Q: How does a small protein grip a site that mixes exposed aromatic and sulfur-containing side chains with charged and polar ones? The target is a Zona occludens toxin N-terminal domain-containing protein from Bacillota.

Target sequence: MSKGYAISIYFGVPGSGKTTFAAYLAKRDLKKKKRVWSNVPITGTYQLDPQTDIGNYMICDGRVIIDEAGIEYNNRNFKNFSDKQNYFYKYHRHNQLDIDIFSQGYDDMDKKLRILAQKLYVVKKSLIPFFVVRKSIKKRVGINEVTKEIIDEYYFVPFSSKYIFAPTLWKMFNTYSRRELPQKDWSVW

Starting binder, 84 residues: DLNLELKAKQLSSDKKTAFLLYQSAKGFLYNVRFRVDGKPDDIEIIPIPFPPPADDSPKALKEVRKAAQKEWKKVRKEVKKAAQ

Backbone model:
């Protein structure tokens, strides 16, 4: 049975809790002794480089987490979405993979990847402190009233919110990167 | 004959499904999946379309299926032995 394996896309601005939600999915599957791959440092996952590993190594029976997909699969640079990667995503159910893709913006991702996704979500901080919420969204056909172009419109699915408690997940991913540019002793004229 | 080489073999975590990667001497790749407790006719074969083109000819698929059926018998024995 191929039921239950899905490509899911999660949208959220910086600070929305996208990485926290990625860690949640990883923790859940790792507790079930499933394999998890991630391109970002999440404790217990295999380190994945999407540009070099997809299509060159057998990846099957597990979960693949790709964060910053707008950088990895930029819509303006089709060279980043190879035939190997297209095959990998197209046949994810054959390989018994759930694939979770995290991005800041919908239009930043390659169109081929967006078309393959079966589930779309928004992630944001909840009004309840220490919780992150995931909400389901769906696509429908719309028309730009000014240009008369056919466009994709997105709407929230009612009663689809899922809340997760964030603090227990923060230890699983690295937040200690250098956050400041090097200082310079500026000279005055 | 394709002179198929088994490049990779992996069991699912529950050990119910096996995944195989075959490569022919000409470089064609085949992604194979089967259930350990399944039937030989249920073996699934997907020719990989890179490097292009894929060799999805009926003759090639018959040879890949034949190789996969041999490996299916081996995997069944391996899983049974590991359960003892």
């Amino acid at each position: 049975m191929s039921k239950g394996y899905a490509i899911s896309i999660y949208f959220g601005v910086p600070g929305s809790g996208k990485t926290t939600f990625a860690a949640y999915l990883a923790k859940r599957d790792l507790k079930k002794k499933k394999r998890v791959w991630s391109n970002v440092p999440i404790t217990g996952t295999y380190q994945l480089d999407p540009q070099t590993d997809i299509g060159n190594y057998m990846i099957c029976d597990g979960r693949v987490i790709i964060d910053e997909a707008g950088i990895e699969y930029n819509n303006r640079n089709f060279k980043n979405f190879s035939d190997k990667q297209n095959y990998f995503y197209k046949y994810h159910r054959h390989n018994q993979l759930d694939i979770d893709i995290f991005s800041q913006g919908y239009d930043d991702m390659d169109k081929k990847l967006r078309i393959l996704a079966q589930k779309l979500y928004v992630v944001k901080k909840s009004l309840i402190p220490f919780f992150v919420v995931r909400k389901s969204i769906k696509k429908r056909v719309g028309i730009n009233e000014v240009t008369k172009e056919i466009i994709d419109e997105y709407y929230f699915v009612p009663f689809s919110s899922k809340y997760i408690f964030a603090p227990t997940l923060w230890k699983m991913f690295n937040t200690y990167s250098r956050r400041e540019l090097p200082q310079k002793d500026w000279s005055v004229w | 004959d394709l002179n198929l080489e088994l490049k990779a073999k992996q069991l699912s975590s529950d050990k119910k499904t096996a995944f195989l990667l075959y490569q022919s001497a000409k470089g064609f790749l085949y992604n194979v999946r089967f259930r350990v407790d399944g039937k030989p006719d249920d073996i699934e074969i997907i020719p990989i379309p890179f490097p292009p083109p894929a060799d999805d000819s009926p003759k090639a698929l018959k040879e890949v299926r034949k190789a996969a059926q041999k490996e299916w018998k081996k995997v069944r024995k391996e899983v049974k032995k590991a359960a003892q």

A: It has to cover the greasy surfaces while supplying partners for any polar groups it buries. Here the starting binder sets its strands and loops against both helical and loop regions of the target. Every structure and outcome discussed is computed, with no affinity measurement behind it.

Q: The opening round combines S13N and F19M. The binder's Ser13 hydrogen-bonds to the target's Asp61 and Lys33 backbone, while its Phe19 rests against Met58, Cys60, Asp61, Asn95 and Gln96. Is the prediction better, worse or a tie?

A: Worse. No reliable pose emerges. Asparagine may crowd the serine's position, or flexible methionine may be a poor replacement for a flat ring, but the two effects cannot be separated.

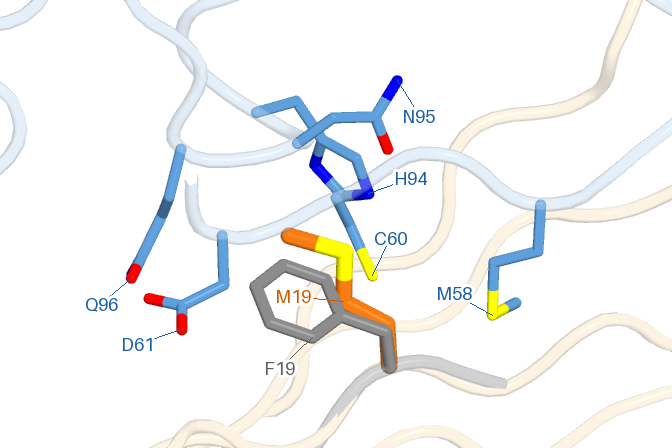
F19M laid onto the earlier pose near the target's Met58, Cys60, Asp61, Asn95 and Gln96, with the old side chain gray, the new one orange and target residues blue. In every panel, a dashed line is a polar contact in that particular model; the text counts only contacts that most of the models share.

Q: S13R alone replaces that same hydrogen-bonding serine. Predicted gain, loss or no change?

A: A loss, and the binder's placement is uncertain. Arginine could in principle pair with the target's Asp61, but it is long and would bring positive charge close to Lys33, Lys34 and Arg35, which may outweigh that attraction.

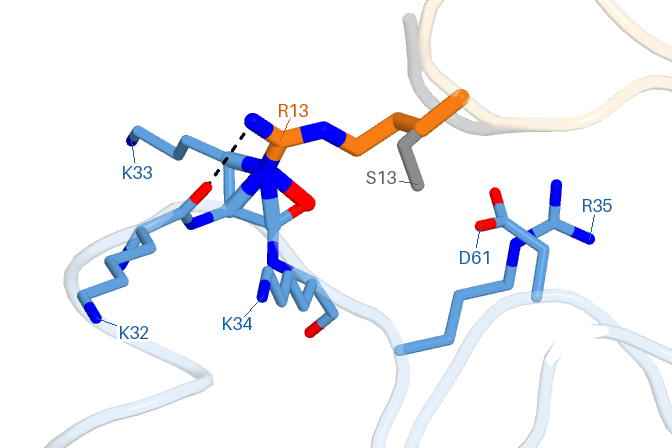
S13R beside the target's Lys33, Lys34, Arg35 and Asp61.

Q: F19Y alters the ring lying over the target's Cys60 and Asn95, and I46R replaces a strand residue touching its Tyr91 and His94. Would the pair be expected to improve the binder?

A: Probably not; it looks worse, with no dependable binding mode. Both substitutions add polar groups where hydrocarbon met the target, and either could be costly to bury.

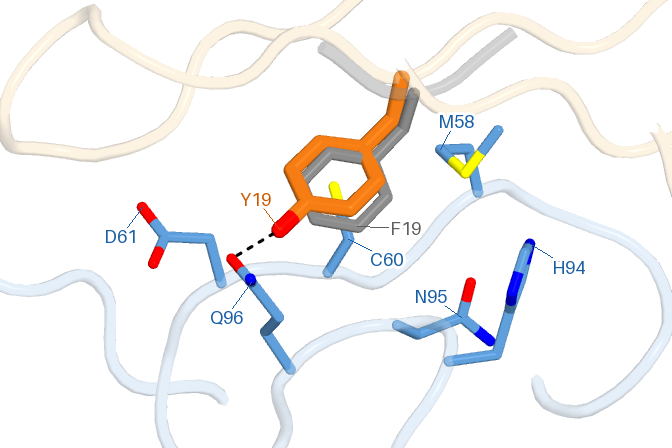
F19Y among the target's Met58, Cys60, Asp61, Asn95 and Gln96.

Q: A8G and Q10V both fall in the binder's first strand. Ala8 touches the target's Met58; Gln10 leans on Arg35 and Cys60 and hydrogen-bonds to the Cys60 backbone. Which tag does the prediction earn: better, worse or tie?

A: Better, and this becomes the working design. Gly8 only grazes Met58, while Val10 gives up the hydrogen bond and sits against Met58 and Cys60. The binder's Leu21 also takes over from Phe19 in touching Met58. Valine suits both a strand and a sulfur-rich patch, though the credit belongs to the pair.

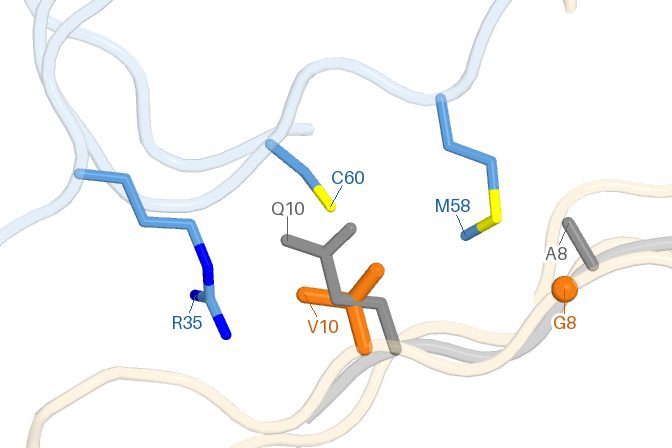
Q10V and A8G beside the target's Arg35, Met58 and Cys60.

Q: In this working design, the binder's Ile46 touches just the target's His94. Does the model give a gain, a loss or no change for I46V?

A: A gain, so it is kept. Val46 contacts Tyr91 as well as His94. Dropping one carbon while keeping the branched shape may let the strand settle more snugly against those rings.

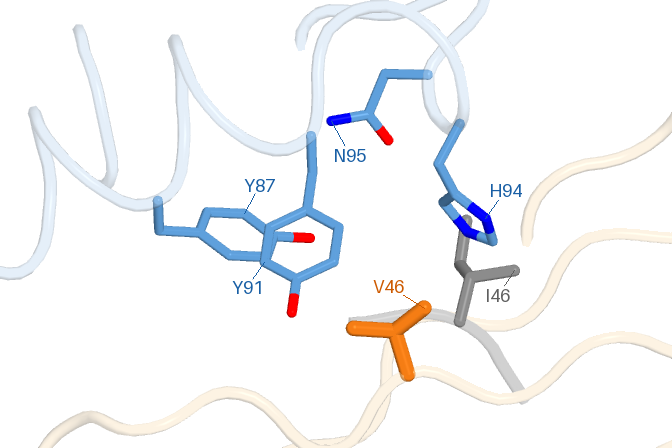
I46V near the target's Tyr87, Tyr91, His94 and Asn95.

Q: The binder's Phe19 now lies against the target's Cys60, Asp61, Asn95 and Gln96. Would F19E improve predicted binding?

A: Probably not; it looks far worse, and no trustworthy pose remains. Glutamate removes a broad nonpolar face and puts negative charge beside Asp61, both plausible penalties.

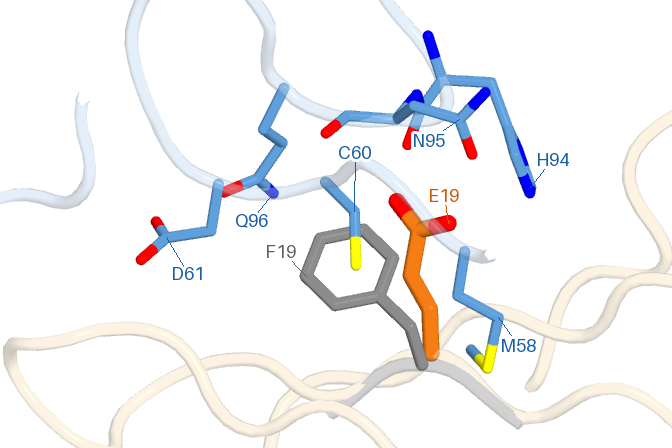
F19E laid onto the earlier pose, with the target's Cys60, Asp61, Asn95 and Gln96.

Q: E44A shortens a binder strand residue that only brushes the target's His94. Better, worse or tie in the model?

A: Better, and Ala44 joins the working design. It still scarcely reaches His94. Elsewhere, the binder's Thr17 leaves the target's Gln96, and its Arg33 loses a hydrogen bond to the Arg93 backbone. The contacts do not explain the improvement.

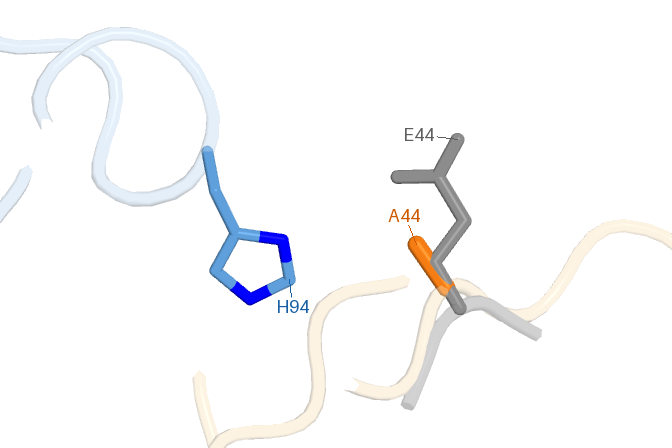
E44A near the target's His94.

Q: S13T and P52I change two binder loops. Ser13 bonds to the target's Lys33 backbone and, through both side chain and backbone, to Asp61; Pro52 barely reaches Asp83. Computed gain, loss or no change?

A: A gain, and both carry forward. Thr13 keeps the bond to the Lys33 backbone and its own backbone bond to Asp61. It loses the side-chain bond to Asp61 but now nestles against Lys33 and Arg35. Ile52 makes no lasting target contact. Threonine's methyl may add packing without the reach of asparagine or arginine, although an indirect effect of Ile52 remains possible.

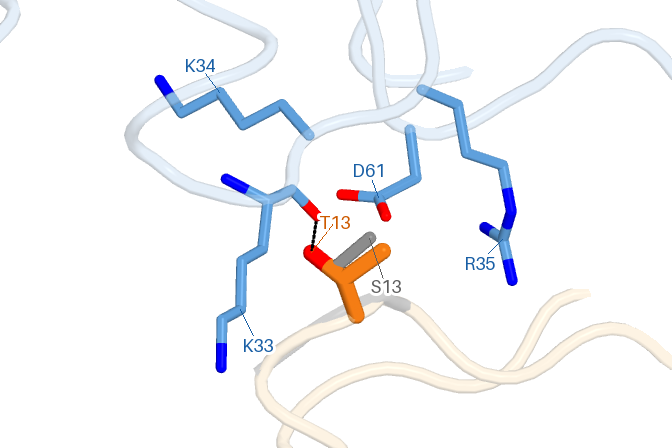
S13T beside the target's Lys33, Lys34, Arg35 and Asp61.

Q: F19Y now comes with N31T. The binder's Phe19 still covers the target's Cys60, Asp61, Asn95 and Gln96, and its Asn31 hydrogen-bonds to Tyr87, His94 and Asn95. Would these be expected to help?

A: Probably not; the variant looks far worse and has no clear pose. Threonine may be too short to serve all of the amide's partners, and tyrosine's hydroxyl may not fit. Neither is tested alone.

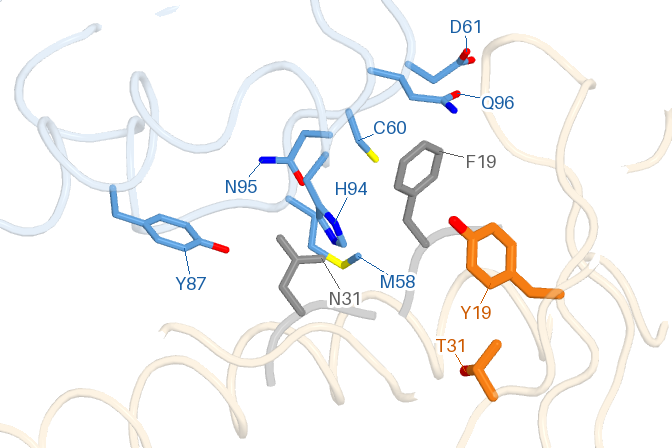
F19Y and N31T laid onto the earlier pose, with the target's Cys60, Asp61, Tyr87, His94 and Asn95.

Q: L21R replaces the binder's strand leucine that rests on the target's Met58. How is it tagged in the prediction: better, worse or tie?

A: Worse. Arg21 still touches Met58, but the binder's Asn31 loses its hydrogen bonds to Tyr87 and His94. The longer, charged side chain may shift the binder enough to disturb that network.

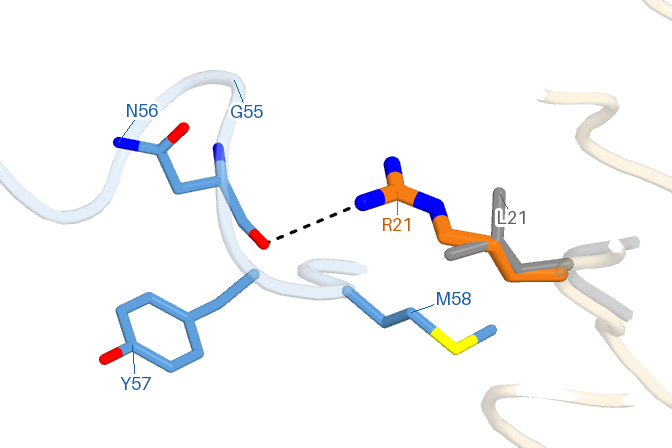
L21R near the target's Gly55, Asn56, Tyr57 and Met58.

Q: L20K changes a binder strand residue that only skims the target's Met58, and F50Y a loop ring lying against Asp83, Lys84 and Tyr87. Is a gain, a loss or no change predicted?

A: A large loss, with the docking left unresolved. Lysine might unsettle the binder's own fold, or the added hydroxyl might sit badly against the target helix; the pairing leaves this open.

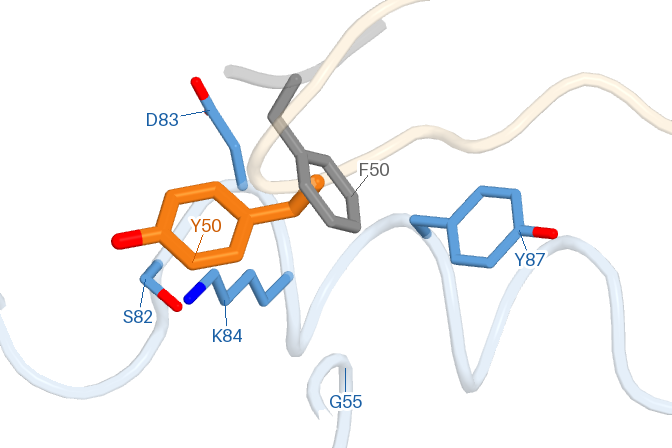
F50Y laid onto the earlier pose, with the target's Asp83, Lys84 and Tyr87.

Q: Would F19M with L21V improve the modelled binding? In the binder, Phe19 covers the target's Cys60 and its neighbors, and Leu21 meets Met58.

A: Probably not; it looks far worse, and the binder finds no convincing position. Both replacements are nonpolar, which suggests that shape and reach matter too, though either could be responsible.

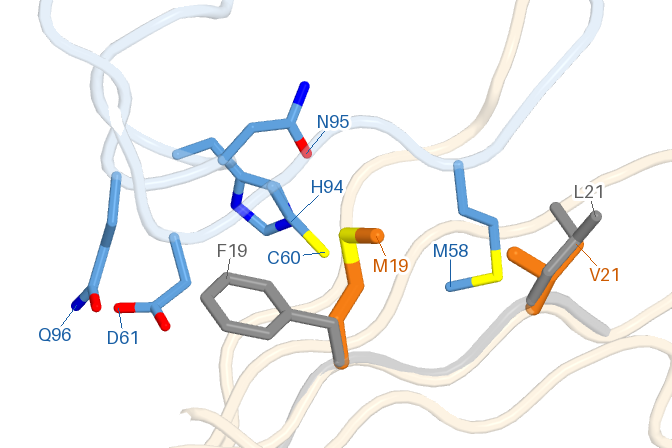
F19M and L21V laid onto the earlier pose, with the target's Met58, Cys60, Asp61 and Asn95.

Q: N31I and R33V share the binder's third strand. Asn31 bonds to the target's Tyr87, His94 and Asn95; Arg33 bonds to the His94 backbone and lies along His94 and Gln96. Predicted tag: better, worse or tie?

A: Worse, by a wide margin, without a reliable pose. Neither new side chain can form hydrogen bonds, so together they probably leave polar groups on the target unpaired.

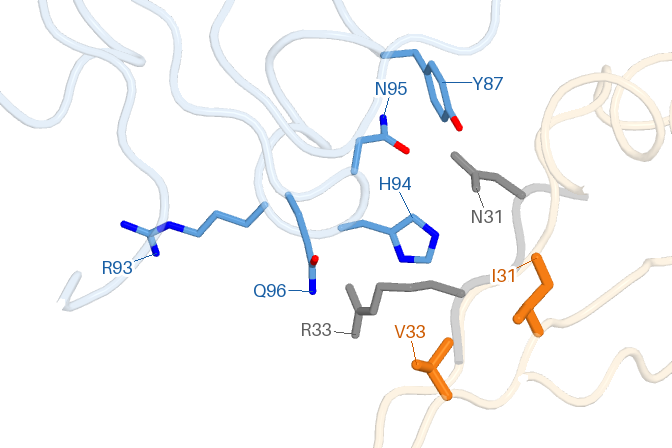
N31I and R33V laid onto the earlier pose, with the target's Tyr87, His94, Asn95 and Gln96.

Q: K74E reverses a charge on the binder's helix, where Lys74 has no persistent contact with the target. Gain, loss or no change in the prediction?

A: A large loss, and no well-defined complex. Interface contacts cannot account for it. An effect on the binder's fold or overall charge is conceivable, but only a guess.

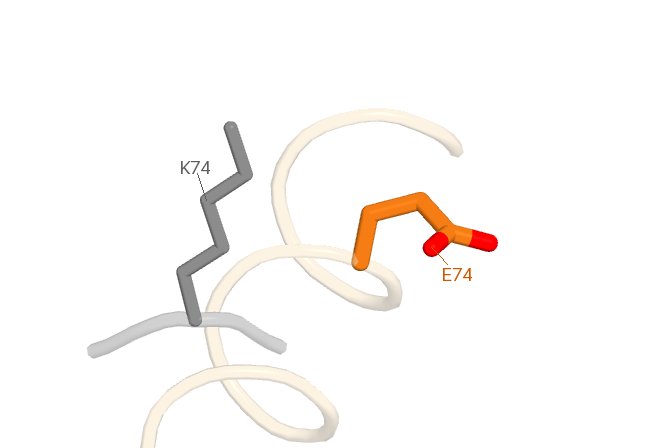
K74E laid onto the earlier pose, with no target residue close enough to be drawn.

Q: R33V removes the binder's arginine from the target's His94 and Gln96, while F50L replaces its ring against Asp83, Lys84 and Tyr87. Would that be expected to make a better binder?

A: Probably not; it looks far worse, and the pose is again uncertain. Valine cannot supply the arginine's hydrogen bond, and leucine offers less flat surface to Tyr87. Either or both may matter.

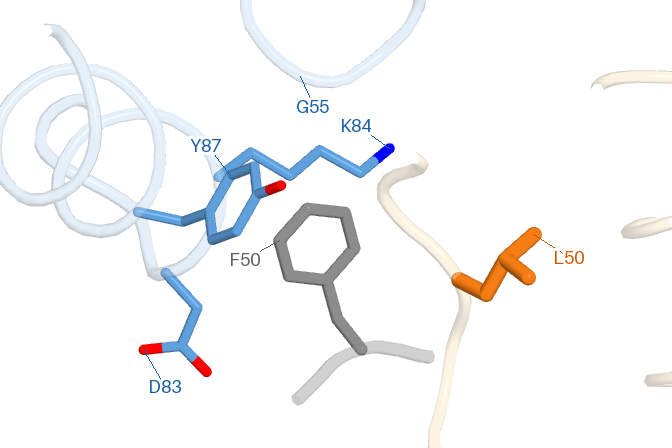
F50L laid onto the earlier pose, with the target's Asp83, Lys84 and Tyr87.

Q: N31D alone changes the binder's amide that bonds to the target's Tyr87, His94 and Asn95. Is the predicted result better, worse or a tie?

A: Far worse, with no credible pose. Aspartate has nearly the same shape, but it is charged and its side chain cannot donate a hydrogen bond. Together with the threonine and isoleucine variants, this suggests a need for a neutral amide that both donates and accepts.

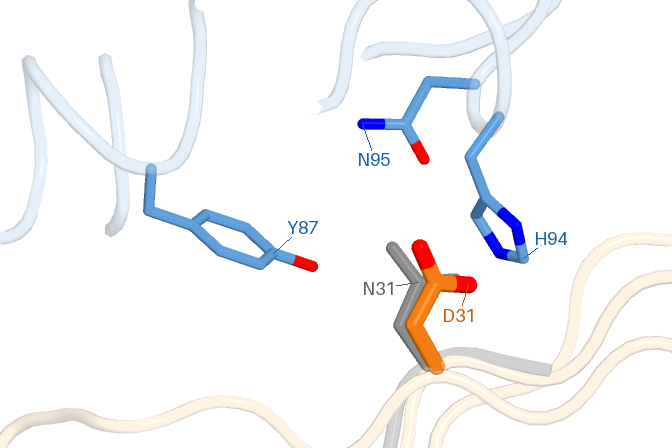
N31D laid onto the earlier pose, with the target's Tyr87, His94 and Asn95.

Q: Which design comes out best overall?

A: The working design from round eight, carrying A8G, Q10V, S13T, E44A, I46V and P52I. It is predicted to be far better than the start, and its interface is modelled with confidence.

Final sequence: DLNLELKGKVLSTDKKTAFLLYQSAKGFLYNVRFRVDGKPDDIAIVPIPFPIPADDSPKALKEVRKAAQKEWKKVRKEVKKAAQ

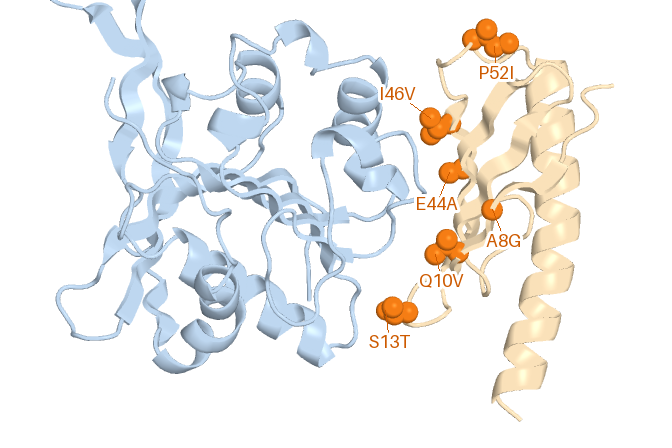
The whole final complex, with the target pale blue, the binder pale orange and side chains that differ from the start as orange spheres.

Q: What does this target want from a binder?

A: The predictions favor well-fitted nonpolar side chains around a precise polar center. The binder's Val10 and Leu21 cover the target's Met58 and Cys60 patch, and Phe19 spans Cys60, Asp61, Asn95 and Gln96. Compact Val46, with Ile48, Pro49 and the Phe50 ring, lines the helical surface around Tyr87, Tyr91 and His94.

Among the binder's polar positions, the predictions favor a neutral amide at 31 for Tyr87, His94 and Asn95, with Arg33 beside it reaching the His94 backbone. Position 13 seems to suit a small hydroxyl residue, near the backbone bonds that hold the binder to the target's Arg35 and Asp61.

They disfavor acids at binder positions 19, 31 and 74, and arginine at 13 or 21. Replacing Arg33 or Phe50 also looks risky, though that evidence comes only from paired substitutions.